Mutating a helical minibinder against a t-SNARE coiled-coil protein

A methionine projects from one of the target's helices into a cluster of nonpolar binder side chains, on a long surface where hydrophobic residues are interspersed with arginines and glutamines. The target is a t-SNARE coiled-coil homology domain-containing protein, and the binder lays two helices along it. All structures here are computer models, and their effects on binding are predicted rather than measured.

Target sequence: MNEELGLILTEMKKGFAEVNQRLDGMNQRLDGMNQRLNGIDQRFKAVDQKLDTIDQRLNGIDQRFKAVDQKLDTIDQRLNGIDQRFKAVDQRLDAIDQGFKAIDQRLGGMNDHLDGIEREVVIQKQAGKNSENISEFKMKIGEQARMLTTLSVRSIVQEGELRTLKEALYFKQSV

Starting binder, 65 residues: LIEEIKILTEQITALMIKALELMGEPDPDEETYDELESIIRKIKEKADSVIPLLPELEEAIKRSS

Co-folded model of the target and the binder:
Amino acid sequence: MNEELGLILTEMKKGFAEVNQRLDGMNQRLDGMNQRLNGIDQRFKAVDQKLDTIDQRLNGIDQRFKAVDQKLDTIDQRLNGIDQRFKAVDQRLDAIDQGFKAIDQRLGGMNDHLDGIEREVVIQKQAGKNSENISEFKMKIGEQARMLTTLSVRSIVQEGELRTLKEALYFKQSV
Amino acid sequence: LIEEIKILTEQITALMIKALELMGEPDPDEETYDELESIIRKIKEKADSVIPLLPELEEAIKRSS
């Protein structure tokens, strides 16, 4: 009677011990899973911090591009102003060149008329005073024609200098 | 007559010398171009004043023969 009850109690103790050992094993697995989840959570927090840093850097890059765009707009406005100034100078030089041509035509006409008068004075053999006066006028007109040639050359040089500056500015703009 | 033509011719020469000086400037500004255009206009006006005097001079020379 006592030996059969002792055997039953031993089997029950063995059964409970096995259940407790399995429960301890399950608790160790759950603890291991919790530690892994905490590690995953910490890794996600680290990723979030890196993403925030990237967002701040991207915002800084965007601000730098806005500053470059503003500088480019200012440069475009200055280049357009310079181009308008070059066009204005070109128009002034063209007007000056037209004026020089009109003067040259007038000097040519005066010289042709004075040549006719000079021939008349030679035919008539008049006082040397008239011949000297006509010769002096022709000499003055010749001087004026040479000065006009020099003025025209200087106008061409100024046009060339303006073209060189314009080309240099367009090269800088295209770079 | 002769004296009037001489004065106008000398004035044209003086204006051309002034224009040469202005065109010789290394960095001409708006005032330089304004003055050049004014000088060119004055030269044309004085040349147009000389042109009708040349037939008068020719006639005066013919009458002194």

Each variant is compared with the parent sequence, meaning the best design up to that point.

Leu1→Ser changes the binder's N-terminal residue, which has no steady contact with the target. The mutation is predicted to be tolerated. Serine makes no lasting contact either, and the parent sequence stays as it is.

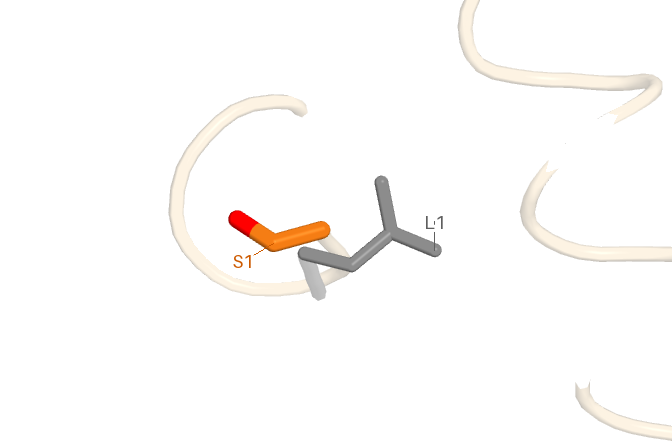
Leu1→Ser, with no target residue near enough to draw; in the close-ups the old side chain is gray, the new one orange and the target blue. Dashes in these pictures mark polar contacts in a single prediction; the discussion ignores those that don't recur across predictions.

Leu20→Ile alters a first-helix residue that rests against the target's Met147, Thr150 and Leu151 and forms a backbone hydrogen bond with Arg154. This is predicted to be highly advantageous. Isoleucine keeps the same partners, while the binder's Thr13 now reaches Met147 and its Met16 reaches Leu148. Branching closer to the backbone may seat this stretch of helix more snugly. Ile20 is carried forward.

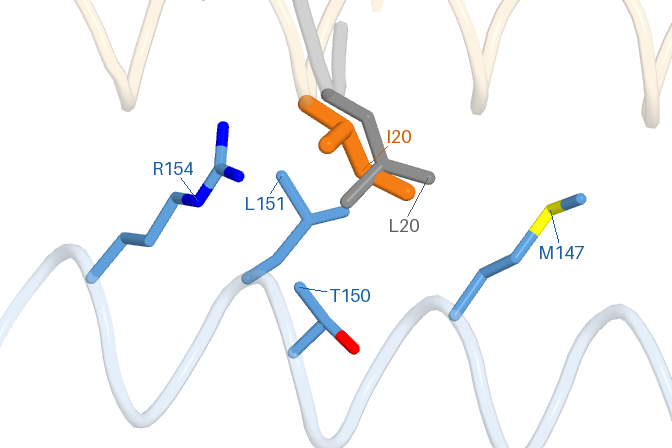
Leu20→Ile beside target Met147, Thr150, Leu151 and Arg154.

On the second helix, Tyr33→Ile replaces a ring that lies against the target's Val89, Arg92, Leu93 and Ile96, with a backbone hydrogen bond to Arg92 and a further hydrogen bond to Gln158. The prediction is that this is severely damaging. Isoleucine touches only Arg92, and although neighboring binder residues pick up Gln158 and Ile96, it probably lacks the reach and the polar tip to tie these two target helices together.

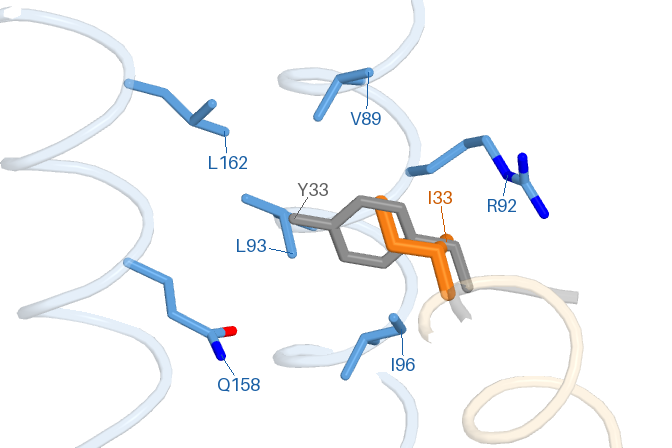
Tyr33→Ile among target Val89, Arg92, Leu93, Ile96, Gln158 and Leu162.

Thr13→Lys puts a long, charged side chain where the binder's threonine hydrogen-bonds to the target's Gln144 and touches Met147. It is predicted to be very damaging. The variant has no reliable modelled placement, so its contacts cannot be read, though crowding or charge repulsion near the target's Lys140 is plausible.

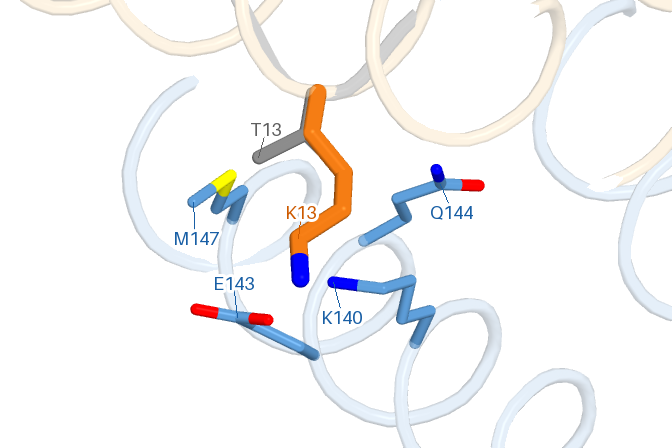
Thr13→Lys, superposed on the parent's pose, with target Lys140, Glu143, Gln144 and Met147.

Thr13→Gln offers a neutral side chain at the same spot beside Gln144 and Met147. This too is predicted to be strongly damaging. Glutamine hydrogen-bonds to the target's Glu143 in place of threonine's partners, the binder's Ile20 leaves Thr150, and its Tyr33 loses its hydrogen bonds. Taken with the lysine result, this suggests that length matters more than charge here.

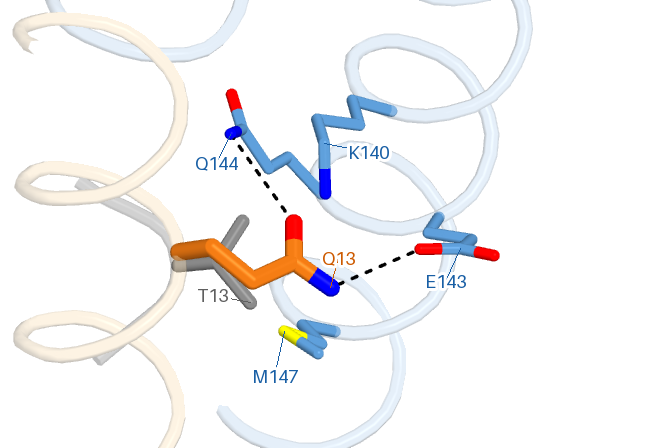
Thr13→Gln with target Lys140, Glu143, Gln144 and Met147.

Lys44→Met removes a positive charge from a second-helix position that leans on the target's Ile103 and Arg106. The exchange is predicted to be advantageous. Methionine retains those contacts and adds Ala102, although the binder's Glu30 loses its salt bridge to Arg92. A similarly long but uncharged chain likely suits this nonpolar patch and avoids repelling Arg106. Met44 joins Ile20 in the parent sequence.

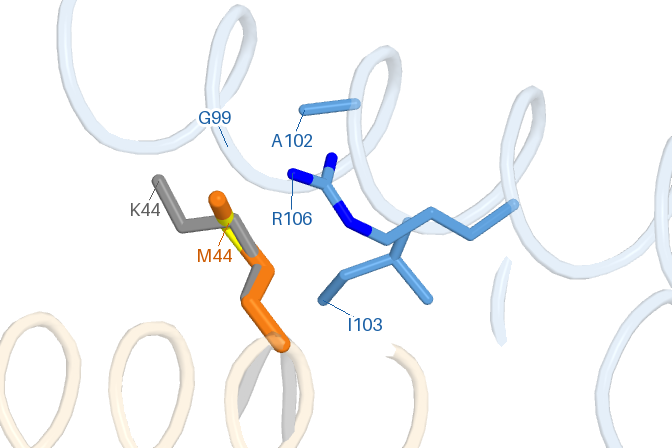
Lys44→Met with target Gly99, Ala102, Ile103 and Arg106.

Near the binder's C-terminus, Ile61→Val trims a residue that touches the target's Val121 and makes a backbone hydrogen bond with Gln126. Valine is predicted to be tolerated. It preserves both interactions and also meets Ile117 and Glu120, while the binder's Leu57 gains contacts and its Ser64 loses a hydrogen bond. These shifts seem to balance, and the parent keeps isoleucine.

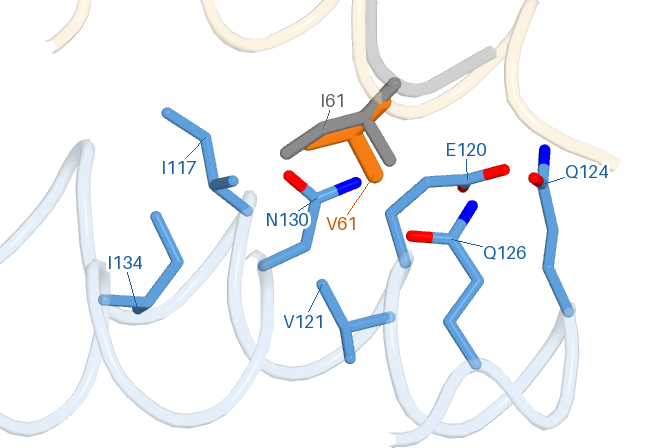
Ile61→Val amid target Ile117, Glu120, Val121, Gln124, Gln126, Asn130 and Ile134.

Leu36→Arg introduces a charge at a second-helix position resting on the target's Ile96. The result is predicted to be damaging. Arginine still touches Ile96 and gains a hydrogen bond to Gln158, but the binder's Met16 slips off Leu148 and its Tyr33 off Val89. The new bond probably does not repay the cost of fitting a long, charged group into nonpolar packing.

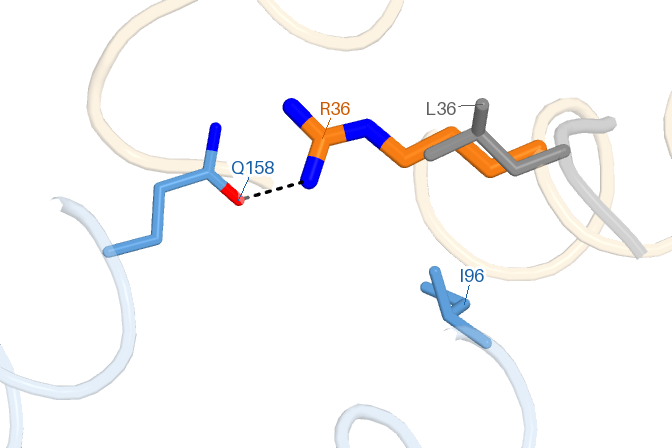
Leu36→Arg with target Ile96 and Gln158.

Met16→Val shortens a first-helix side chain that spans the target's Gln144, Met147 and Leu148. A heavily damaging effect is predicted. Valine reaches only Met147, and the binder's Thr13 loses its own contact with that residue. The shorter chain presumably leaves a gap that methionine filled.

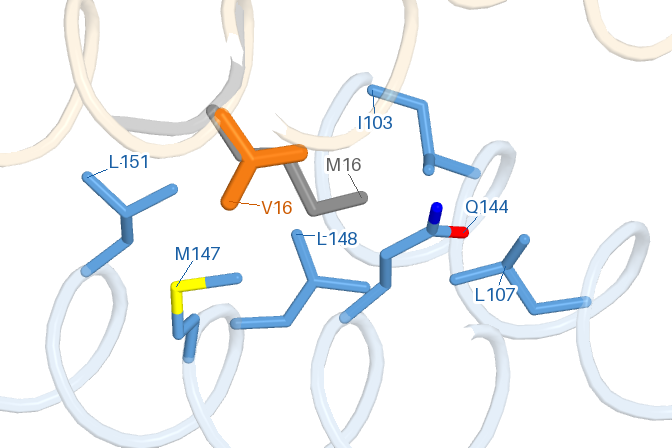
Met16→Val among target Ile103, Leu107, Gln144, Met147, Leu148 and Leu151.

Pro55→Ser replaces a second-helix proline that sits against the target's His113. The mutation is predicted to be damaging. Serine only grazes the histidine, and farther along the binder Met44 loses Ile103 and Ile51 loses Arg106. The proline ring may supply both a packing surface and a local helix shape that positions those residues.

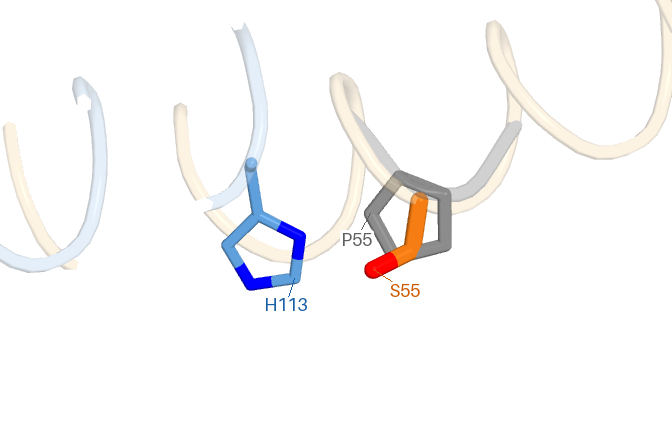
Pro55→Ser next to target His113.

Glu21→Gln neutralizes a first-helix residue that just brushes the target's Arg154. It is predicted to be tolerated, with essentially no change. Glutamine is equally peripheral, suggesting that the negative charge contributes little. The parent retains Glu21.

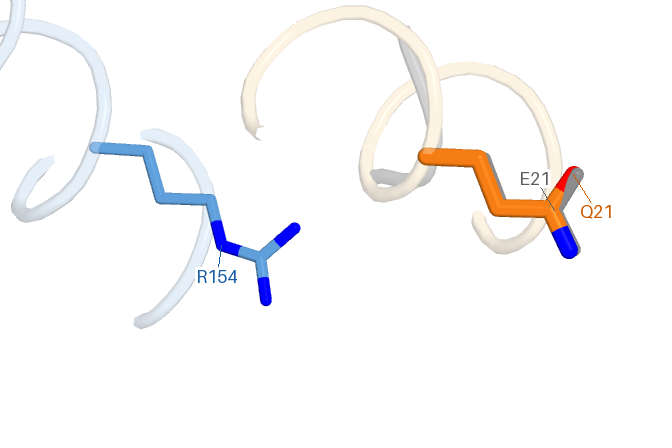
Glu21→Gln near target Arg154.

Leu36→Ile returns to the binder leucine that rests on the target's Ile96. This swap is predicted to be tolerated, though it is not adopted. Isoleucine holds the same contact, and set beside the arginine variant, it suggests that nonpolar character counts for more here than exact shape.

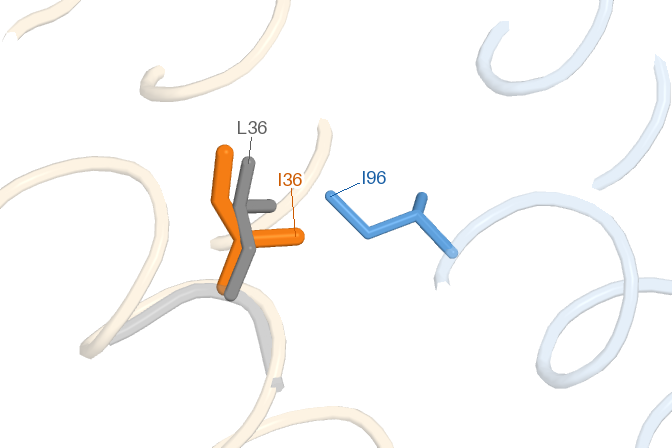
Leu36→Ile against target Ile96.

At the start of the first helix, Ile2→Gln changes a residue lying against the target's Asn133 and Phe137. The variant is predicted to be severely damaging. Glutamine hydrogen-bonds to Asn130 and Asn133 but gives up Phe137, and the binder's Thr13 comes off Met147. Hydrogen bonds that water could also supply are probably a poor trade for covering an aromatic ring.

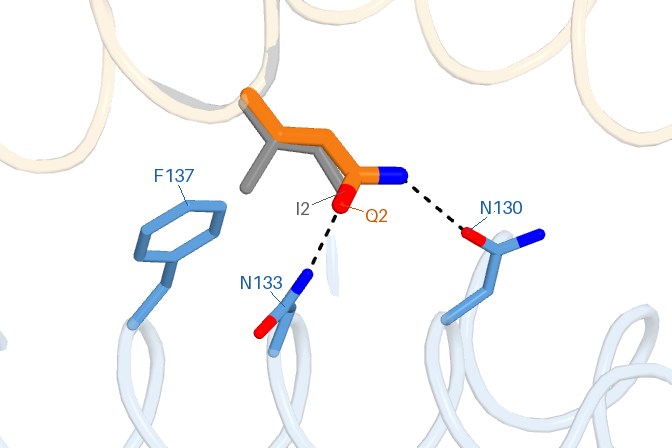
Ile2→Gln with target Asn130, Asn133 and Phe137.

Ser65→Gln lengthens the binder's C-terminal residue, which touches and hydrogen-bonds to the target's Gln124. The longer side chain is predicted to be tolerated. It makes only glancing contact with Gln124, so the bond at this chain end appears dispensable. Ser65 remains in the parent.

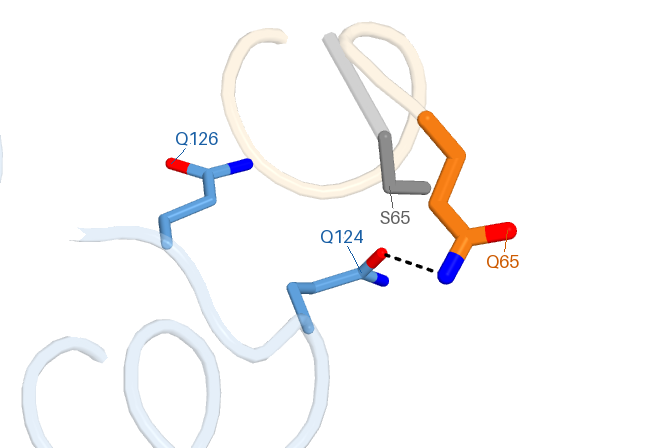
Ser65→Gln near target Gln124 and Gln126.

Asp34→Asn removes the charge from a second-helix residue that forms a salt bridge with the target's Arg92. This is predicted to be tolerated, and the parent is unchanged. Asparagine hydrogen-bonds to the same arginine, and the binder's Glu37 still provides a salt bridge, which may explain why the charge is not missed.

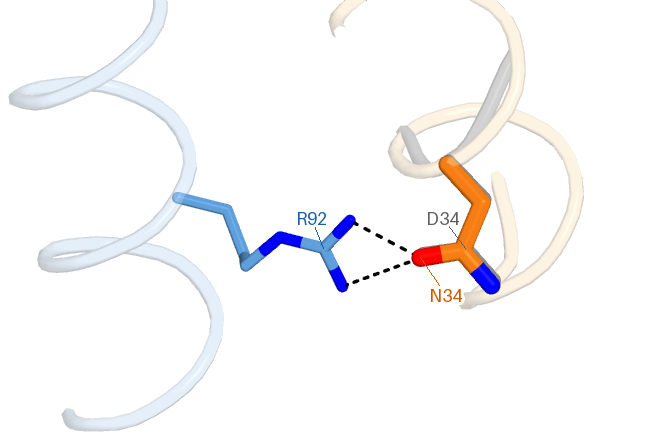
Asp34→Asn beside target Arg92.

Ile61→Phe places an aromatic ring at the binder position that touches the target's Val121 and bonds through the backbone to Gln126. The ring is predicted to be highly damaging. It contacts Val121 and Asn130, but the Gln126 bond disappears, and the binder's distant Thr13 and Ile20 lose Met147 and Thr150, respectively. Since valine fits here, the extra bulk likely shifts the whole binder.

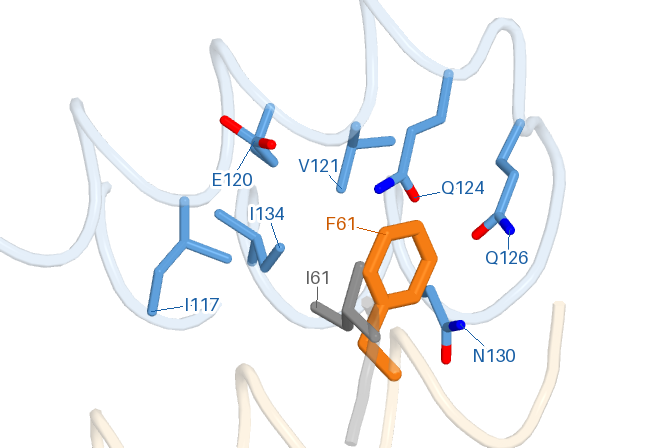
Ile61→Phe amid target Ile117, Glu120, Val121, Gln124, Gln126, Asn130 and Ile134.

Ala19→Glu enlarges a first-helix residue tucked against the target's Leu151. The predicted effect is damaging. Glutamate lies against Phe100 instead, and the binder's Tyr33 loses its hydrogen bond to Gln158. A carboxylate is probably hard to accommodate in such hydrophobic surroundings.

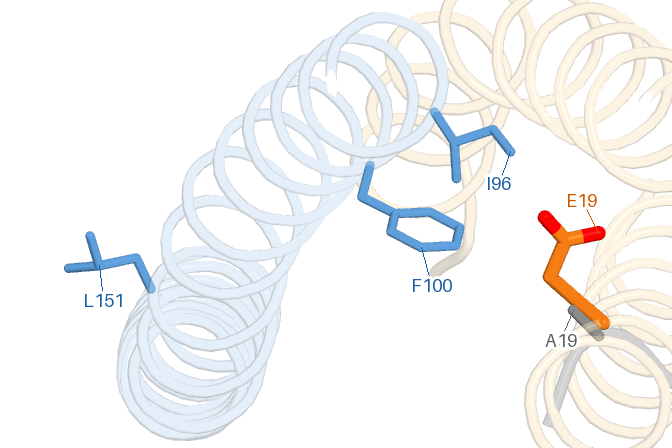
Ala19→Glu with target Ile96, Phe100 and Leu151.

The best design overall is Leu20→Ile + Lys44→Met, which has a confidently modelled interface and is predicted to be highly advantageous relative to the start.

Final binder: LIEEIKILTEQITALMIKAIELMGEPDPDEETYDELESIIRKIMEKADSVIPLLPELEEAIKRSS

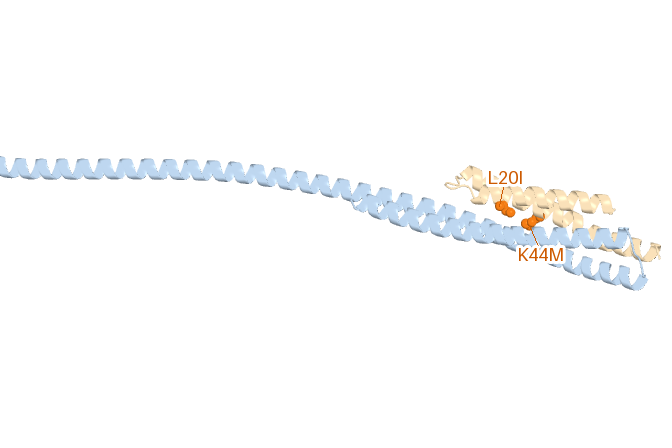
The final complex, with the target pale blue, the binder pale orange and the side chains of Leu20→Ile + Lys44→Met as orange spheres.

Against this target, the predictions favor close nonpolar packing along both binder helices. On the first, they favor hydrophobic Ile2 against the target's Phe137, short Thr13 beside Gln144, long Met16 reaching Leu148, small Ala19 against Leu151, and isoleucine over leucine at position 20 against Met147 and Leu151. On the second, they favor aromatic Tyr33 spanning the target's Val89 to Ile96 and bonding to Gln158, leucine or isoleucine at 36, uncharged Met44 beside Ile103 and Arg106, Pro55 against His113, and isoleucine or valine at 61.

Binder positions 1, 21, 34 and 65 each accept the substitution tried. The predictions argue against charges at 19, 36 and 44, longer side chains at 13, an aromatic ring at 61, smaller residues at 16 and 33, and giving up hydrophobic contact for a new hydrogen bond.